# A minibinder against a spore coat protein U domain

The starting design was a 71-residue minibinder, set with a strand and a helix against a spore coat protein U domain-containing protein from Pseudooceanicola.

Target sequence: MRFLILALAACPAPMMAEGARMTLSCEVQTVCTQDGACKAAQDGREITVTPNNIDASGLGTYGVVIDGKGNETKGLSRTGPFLWQIGSYQIQTLTLTGETTALMIRQDTTPNGVVAPNAAVDFLTCEVTF

Starting design: DEEREELKKLVISLLLSEKNFIDVKFDEEDPDKLYVTYKNKNGEEMNKPIYIPDDRKDAIEMVNMVIDFAR

The binder's third strand hydrogen-bonded to the backbone of target V128 and F130, while Y38 and N40 on its second strand hydrogen-bonded to target E99. Along its second helix, E61 and D68 formed salt bridges with target R78, M65 lay against target A20, R21, M22, P51 and F130, and F69 rested on target L96, E99, V128 and F130.

All structures and effects on binding described here were computed, not measured. Each trial made substitutions in the parent sequence, meaning the best design up to that point, and was compared with it.

## The third strand and neighboring loops

Trial 1, M46R/I50M, outperformed the starting design in silico. On the binder's third strand, M46 had only grazed target E99, whereas arginine lay against it and formed a salt bridge. M50 kept the contact that isoleucine had made with target F130, and binder M62 now reached that ring too. Charge pairing and better packing were both plausible causes, and the trial could not separate them. The variant became the parent sequence.

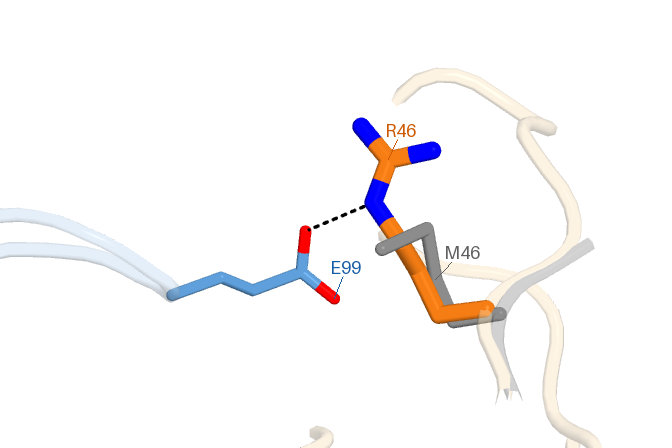
M46R near target E99, with the old side chain in gray, the new one in orange and target residues in blue. Each close-up shows one of several predicted models, with close polar atoms joined by dashes; the text goes by what most predictions agree on, which may be fewer bonds.

In trial 2, D54E/D58P performed about as well as the parent sequence, which was retained. The longer glutamate at loop position 54 settled against target A17, which aspartate had scarcely reached. In the second helix, proline touched target G19 just as D58 had, suggesting that this contact did not need an acid.

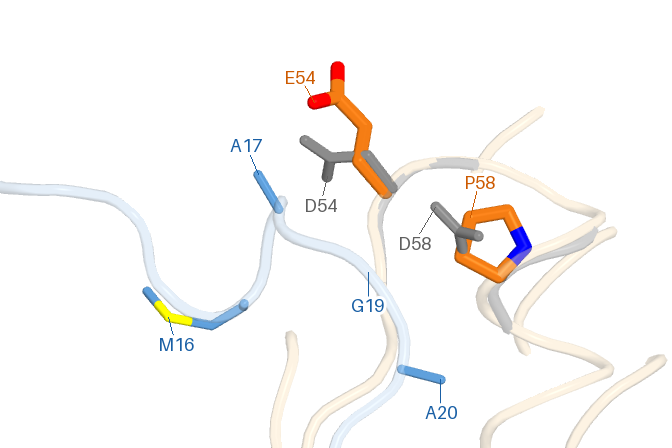
D54E/D58P with target M16, A17, G19 and A20.

The D32Y/N64W pair of trial 3 was computed to be unfavorable and was dropped. Tyrosine in a binder loop packed against target M16, which D32 had only brushed, and tryptophan took over the contact of helix residue N64 with target R78. Binder Y51 gained contact with target F130, while Y38 stopped packing on target E99. These shifts did not clearly explain the decline.

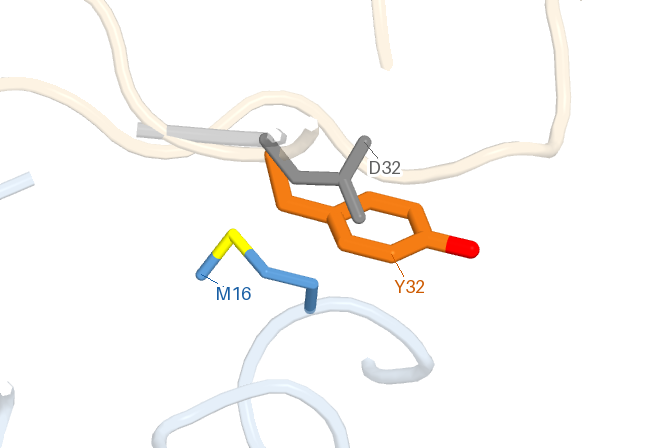
D32Y beside target M16.

Trial 4 introduced N40H/P53L and underperformed by a wide margin in silico. Histidine stayed against target E99 but lacked the hydrogen bond made by N40. Leucine, like the loop proline before it, touched target G19, and binder E61 lost contact with target I54. The missing hydrogen bond or a less rigid loop could have been responsible. Neither substitution was kept.

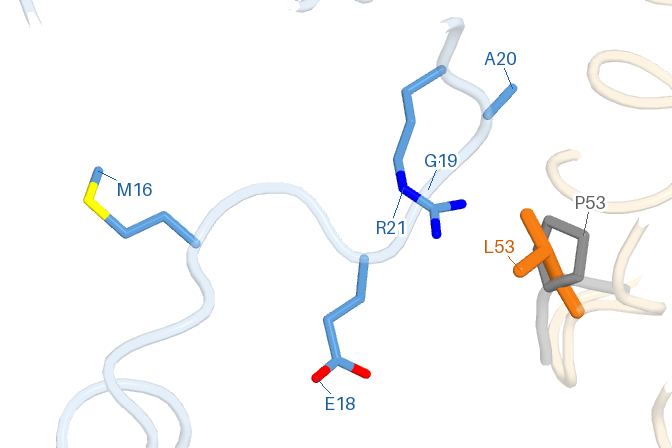
P53L with target E18, G19, A20 and R21.

M50P/V66Q, in trial 5, was computed to be strongly unfavorable and was discarded. Binder M50 and V66 had both packed on target F130, from strand and helix respectively, and the variant could not be placed on the target with confidence. Proline removes a backbone hydrogen-bond donor and tends to disrupt strands, while glutamine would have brought a polar group into a nonpolar cluster. Either might have sufficed.

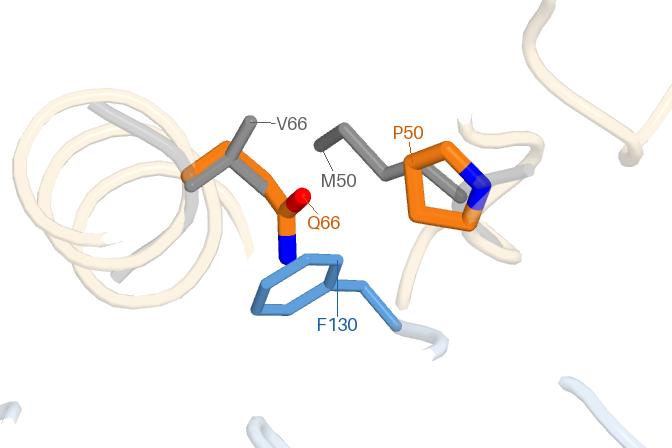
M50P/V66Q near target F130, with the variant laid onto the earlier design's pose.

## The second helix

Trial 6 made the single substitution M62Q, which outperformed the parent sequence in silico and was carried forward. Glutamine preserved methionine's packing on target A20 and F130 and added a hydrogen bond to the backbone of target R21. Nearby, binder M65 shifted from target A20 and R21 toward R78 and F130. Glutamine probably suited the site because it offered similar reach with a polar tip where a backbone partner was available.

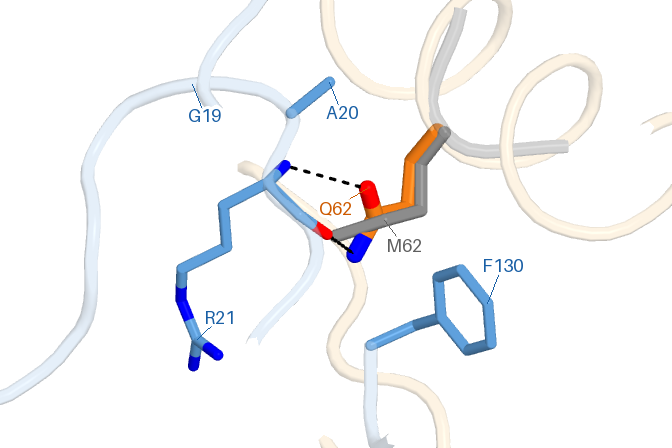
M62Q with target G19, A20, R21 and F130.

For Q62M/F69K, trial 7 gave a strongly unfavorable computed result, and the parent sequence stood. No reliable binding pose emerged. Restoring M62 removed the amide that had bonded to target R21, but methionine had been compatible with a pose before. Suspicion therefore fell mainly on lysine, which put a charge where binder F69 had covered the nonpolar target residues L96, V128 and F130.

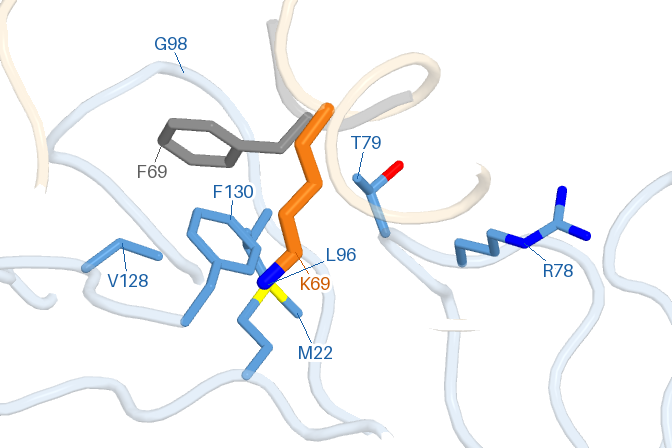
F69K near target L96, V128 and F130, with the variant laid onto the earlier design's pose.

D58E left the computed outcome essentially unchanged in trial 8 and was not adopted. Glutamate kept aspartate's contact with target G19 and extended to hydrogen-bond with the backbone of target A20. The new bond brought no evident benefit, perhaps because it cost the freedom of a longer side chain or merely replaced a bond to water.

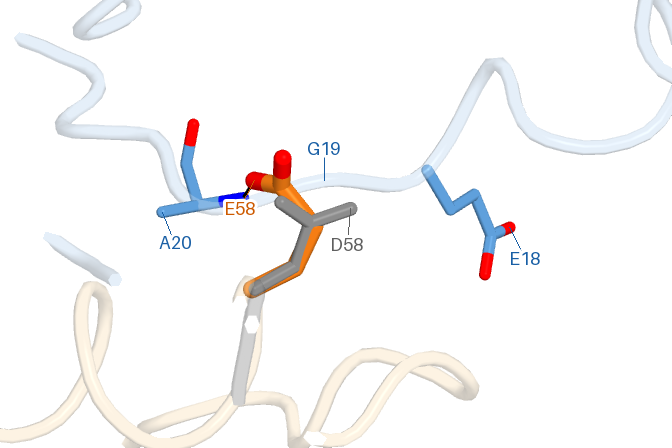
D58E with target E18, G19 and A20.

In trial 9, M65E underperformed severely in silico and was rejected. Methionine had nestled among target M22, P51, R78 and F130, and with glutamate the complex had no dependable pose. Although target R78 offered a positive charge nearby, the other neighbors were nonpolar, so the likely cause was the cost of burying a carboxylate in place of a hydrophobic side chain.

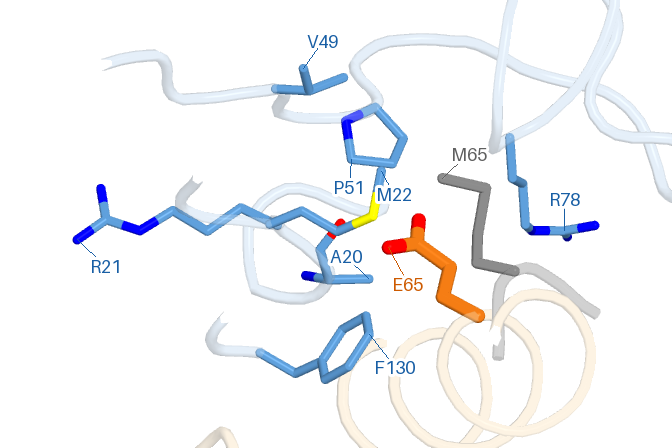
M65E with target M22, P51, R78 and F130.

## The strand edge and the ends of the helix

Trial 10 tested P53F, which was computed to be unfavorable and went no further. Proline had touched only target G19, whereas phenylalanine spread across target E18, G19, A20 and R21. At the same time, binder P49 lost its packing on target T129 and its backbone hydrogen bond with target F130. The larger loop residue appeared to gain surface at the expense of the strand pairing.

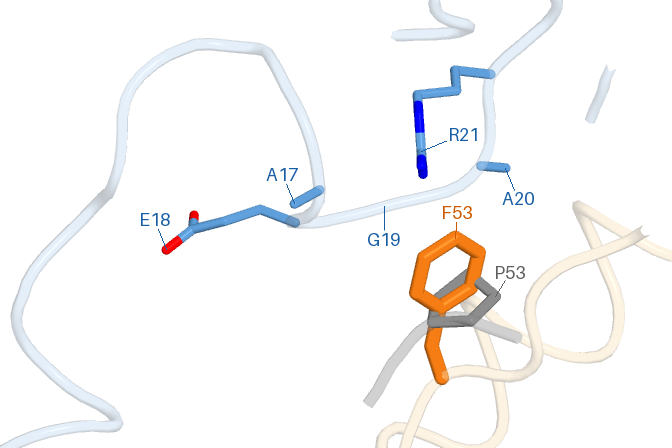
P53F along target A17 to R21.

With P31E/K48Q, trial 11 roughly matched the parent sequence in silico and did not replace it. Loop position 31 made no lasting target contact with either side chain. On the third strand, K48 had formed a salt bridge with target E127 and both packed on and hydrogen-bonded to target V128. Glutamine kept the hydrogen bond and packed on target F130 instead, suggesting that the salt bridge was dispensable.

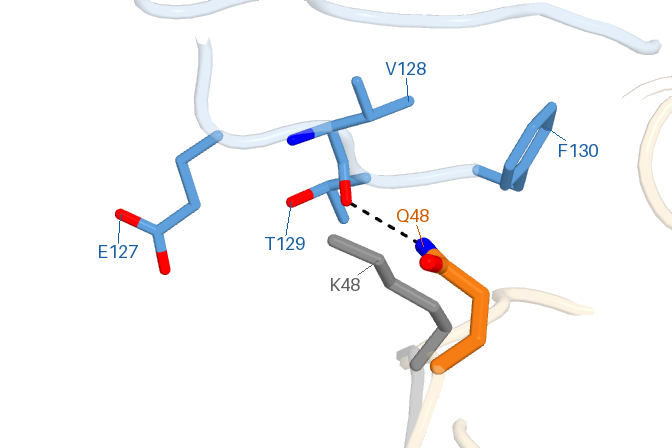
K48Q with target E127, V128, T129 and F130.

N64D/F69M was computed to be highly unfavorable in trial 12 and was set aside. Aspartate added a salt bridge to the contact N64 had made with target R78, but binder E61 lost its own bridge to that arginine, along with its packing on target A20 and P51. Methionine at 69 kept target E99 and F130 but, unlike phenylalanine, missed L96 and V128. Competition between acids and reduced hydrophobic cover may both have contributed.

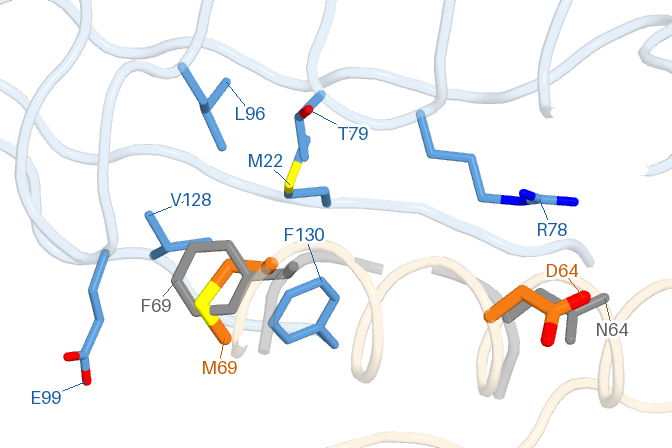
N64D/F69M with target R78, L96, E99, V128 and F130.

Trial 13, Y51A, was computed to be about neutral, so the parent sequence remained. Alanine gave up the tyrosine's packing on target M16 and F130 but preserved the backbone hydrogen bond with F130. This strand position seemed to contribute more through its main chain than through the tyrosine ring.

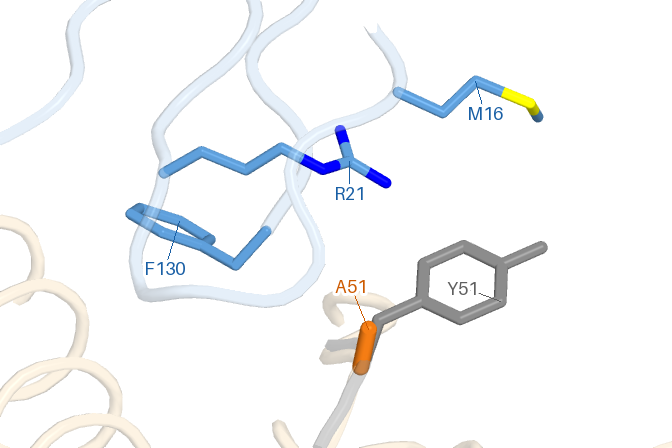
Y51A with target M16, R21 and F130.

## The helix face and its surroundings

In trial 14, Q62M/F69Y underperformed in silico and was not retained. Methionine packed on target R21 but could not supply glutamine's hydrogen bond, and binder M65 moved away from target R78 and F130. Tyrosine kept phenylalanine's contacts and added a hydrogen bond to the backbone of target E99. Undoing M62Q might alone have explained the decline. Since this variant differed from that of trial 7 only at position 69, tyrosine was evidently better tolerated there than lysine.

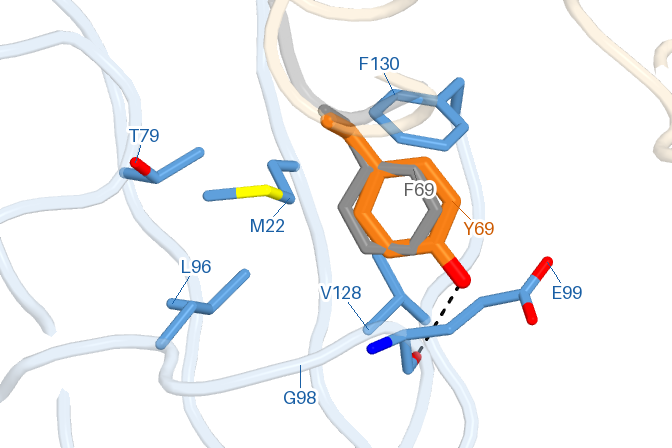
F69Y with target L96, E99, V128 and F130.

The substitutions of trial 15, K48R/Q62S, were together computed to be very unfavorable and were abandoned. Arginine maintained lysine's hydrogen bond to the backbone of target V128, but lost the packing there and the salt bridge to target E127. Serine hardly reached target A20 and R21, forfeiting glutamine's hydrogen bond and its contact with target F130. Given the tolerance of position 48 in trial 11, the short serine was the likelier cause.

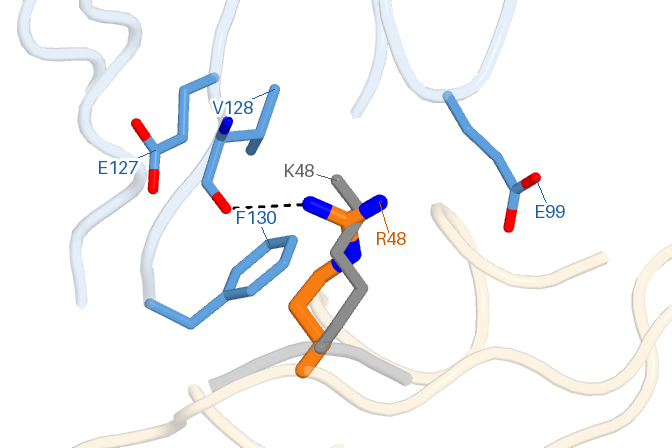
K48R with target E99, E127, V128 and F130.

D30V made no appreciable difference in silico in trial 16, and the parent sequence was kept. Neither aspartate nor valine at this binder loop position touched the target consistently, which fitted the lack of effect.

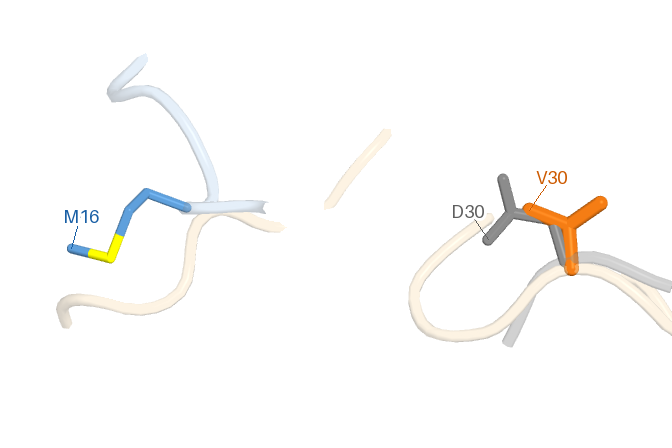
D30V with target M16.

## The residues around target F130 and E99

Trial 17 combined K48V/Y51H and outperformed the parent sequence in silico, taking its place. Valine exchanged lysine's interactions with target E127 and V128 for packing on target F130. Histidine kept the backbone bond to F130 and, in place of tyrosine's packing on target M16 and F130, lay against target R21 and hydrogen-bonded to it. Binder Y38 regained packing on target E99, while M65 lost target M22. Either a strand-favoring valine or the new polar contact could have accounted for the gain.

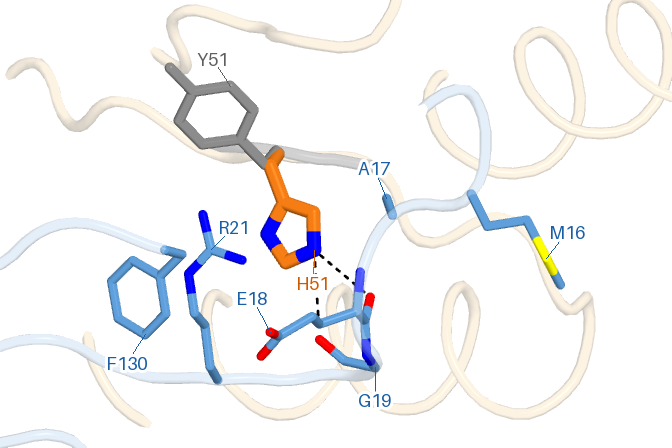
Y51H with target M16, R21 and F130.

M50I/F69E, in trial 18, fell far short of the parent sequence in silico and was discarded. Binder M50 had packed on target F130, and F69 on target L96, E99, V128 and F130, but the variant yielded no trustworthy pose. Isoleucine had been accommodated in the starting design, so glutamate was the more probable culprit, bringing negative charge onto a hydrophobic patch next to target E99.

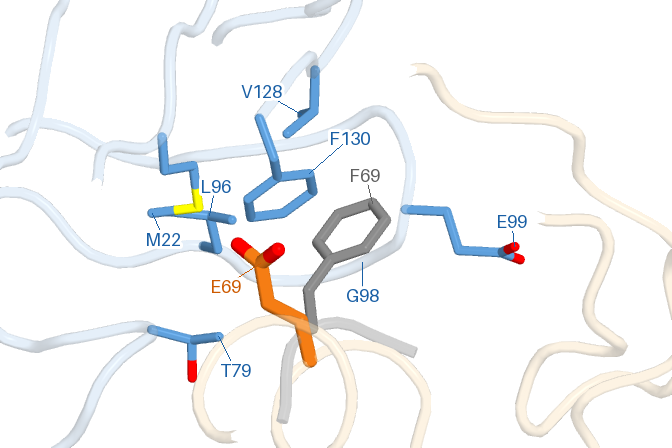
F69E near target L96, E99, V128 and F130, with the variant laid onto the earlier design's pose.

In trial 19, R46N/F69M was computed to be unfavorable and was not taken up. Asparagine offered target E99 a hydrogen bond in place of arginine's salt bridge and packing. Methionine again failed to reach target L96 and V128 as phenylalanine had. Both losses were plausible contributors.

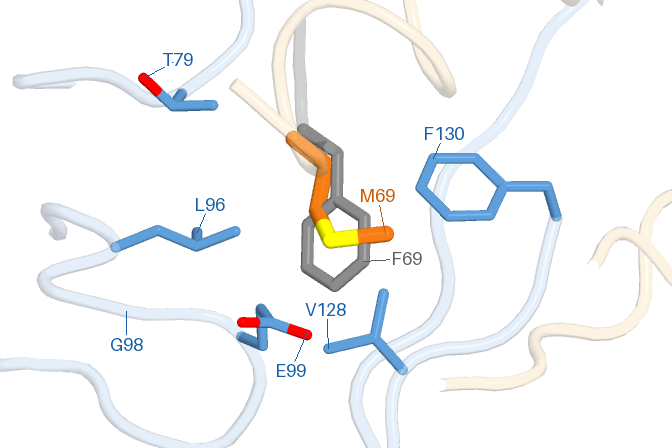
F69M with target L96, E99, V128 and F130.

## What the target asks of a binder

The best design came from trial 17 and carried M46R/K48V/I50M/Y51H/M62Q. It far outperformed the starting design in silico, and its interface was predicted with confidence.

Final design: DEEREELKKLVISLLLSEKNFIDVKFDEEDPDKLYVTYKNKNGEERNVPMHIPDDRKDAIEQVNMVIDFAR

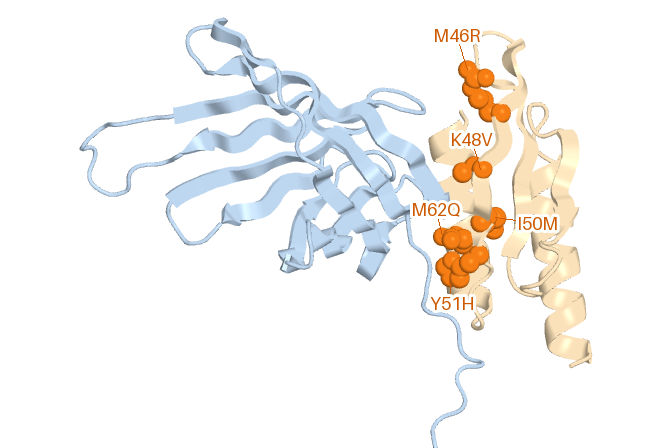
The whole final complex, with the target in pale blue, the binder in pale orange and the side chains that differ from the start as orange spheres.

The predictions favored a largely nonpolar enclosure for target F130, built from binder V48, M50, M65, V66 and F69, with the backbones of P49 and H51 hydrogen-bonded to that residue. Position 65 preferred methionine to an acid. Position 69 appeared to need an aromatic ring broad enough to reach target L96 and V128, although it was never changed alone.

Around this core, the predictions favored polar groups with the reach to meet specific partners. The clearest was binder Q62, bonded to the backbone of target R21. The best design also placed H51 against target R21, set Y38, N40 and R46 around target E99, and paired E61 and D68 with target R78. Binder positions 30, 31, 54 and 58 tolerated the changes tried.

The results argued against charges at binder positions 65 and 69 and a bulky replacement for P53. Less directly, they also disfavored a short side chain at 62, proline at 50, glutamine at 66 and another acid beside target R78. Added contacts did not improve predicted binding when they came at the cost of the strand pairing or the hydrophobic core.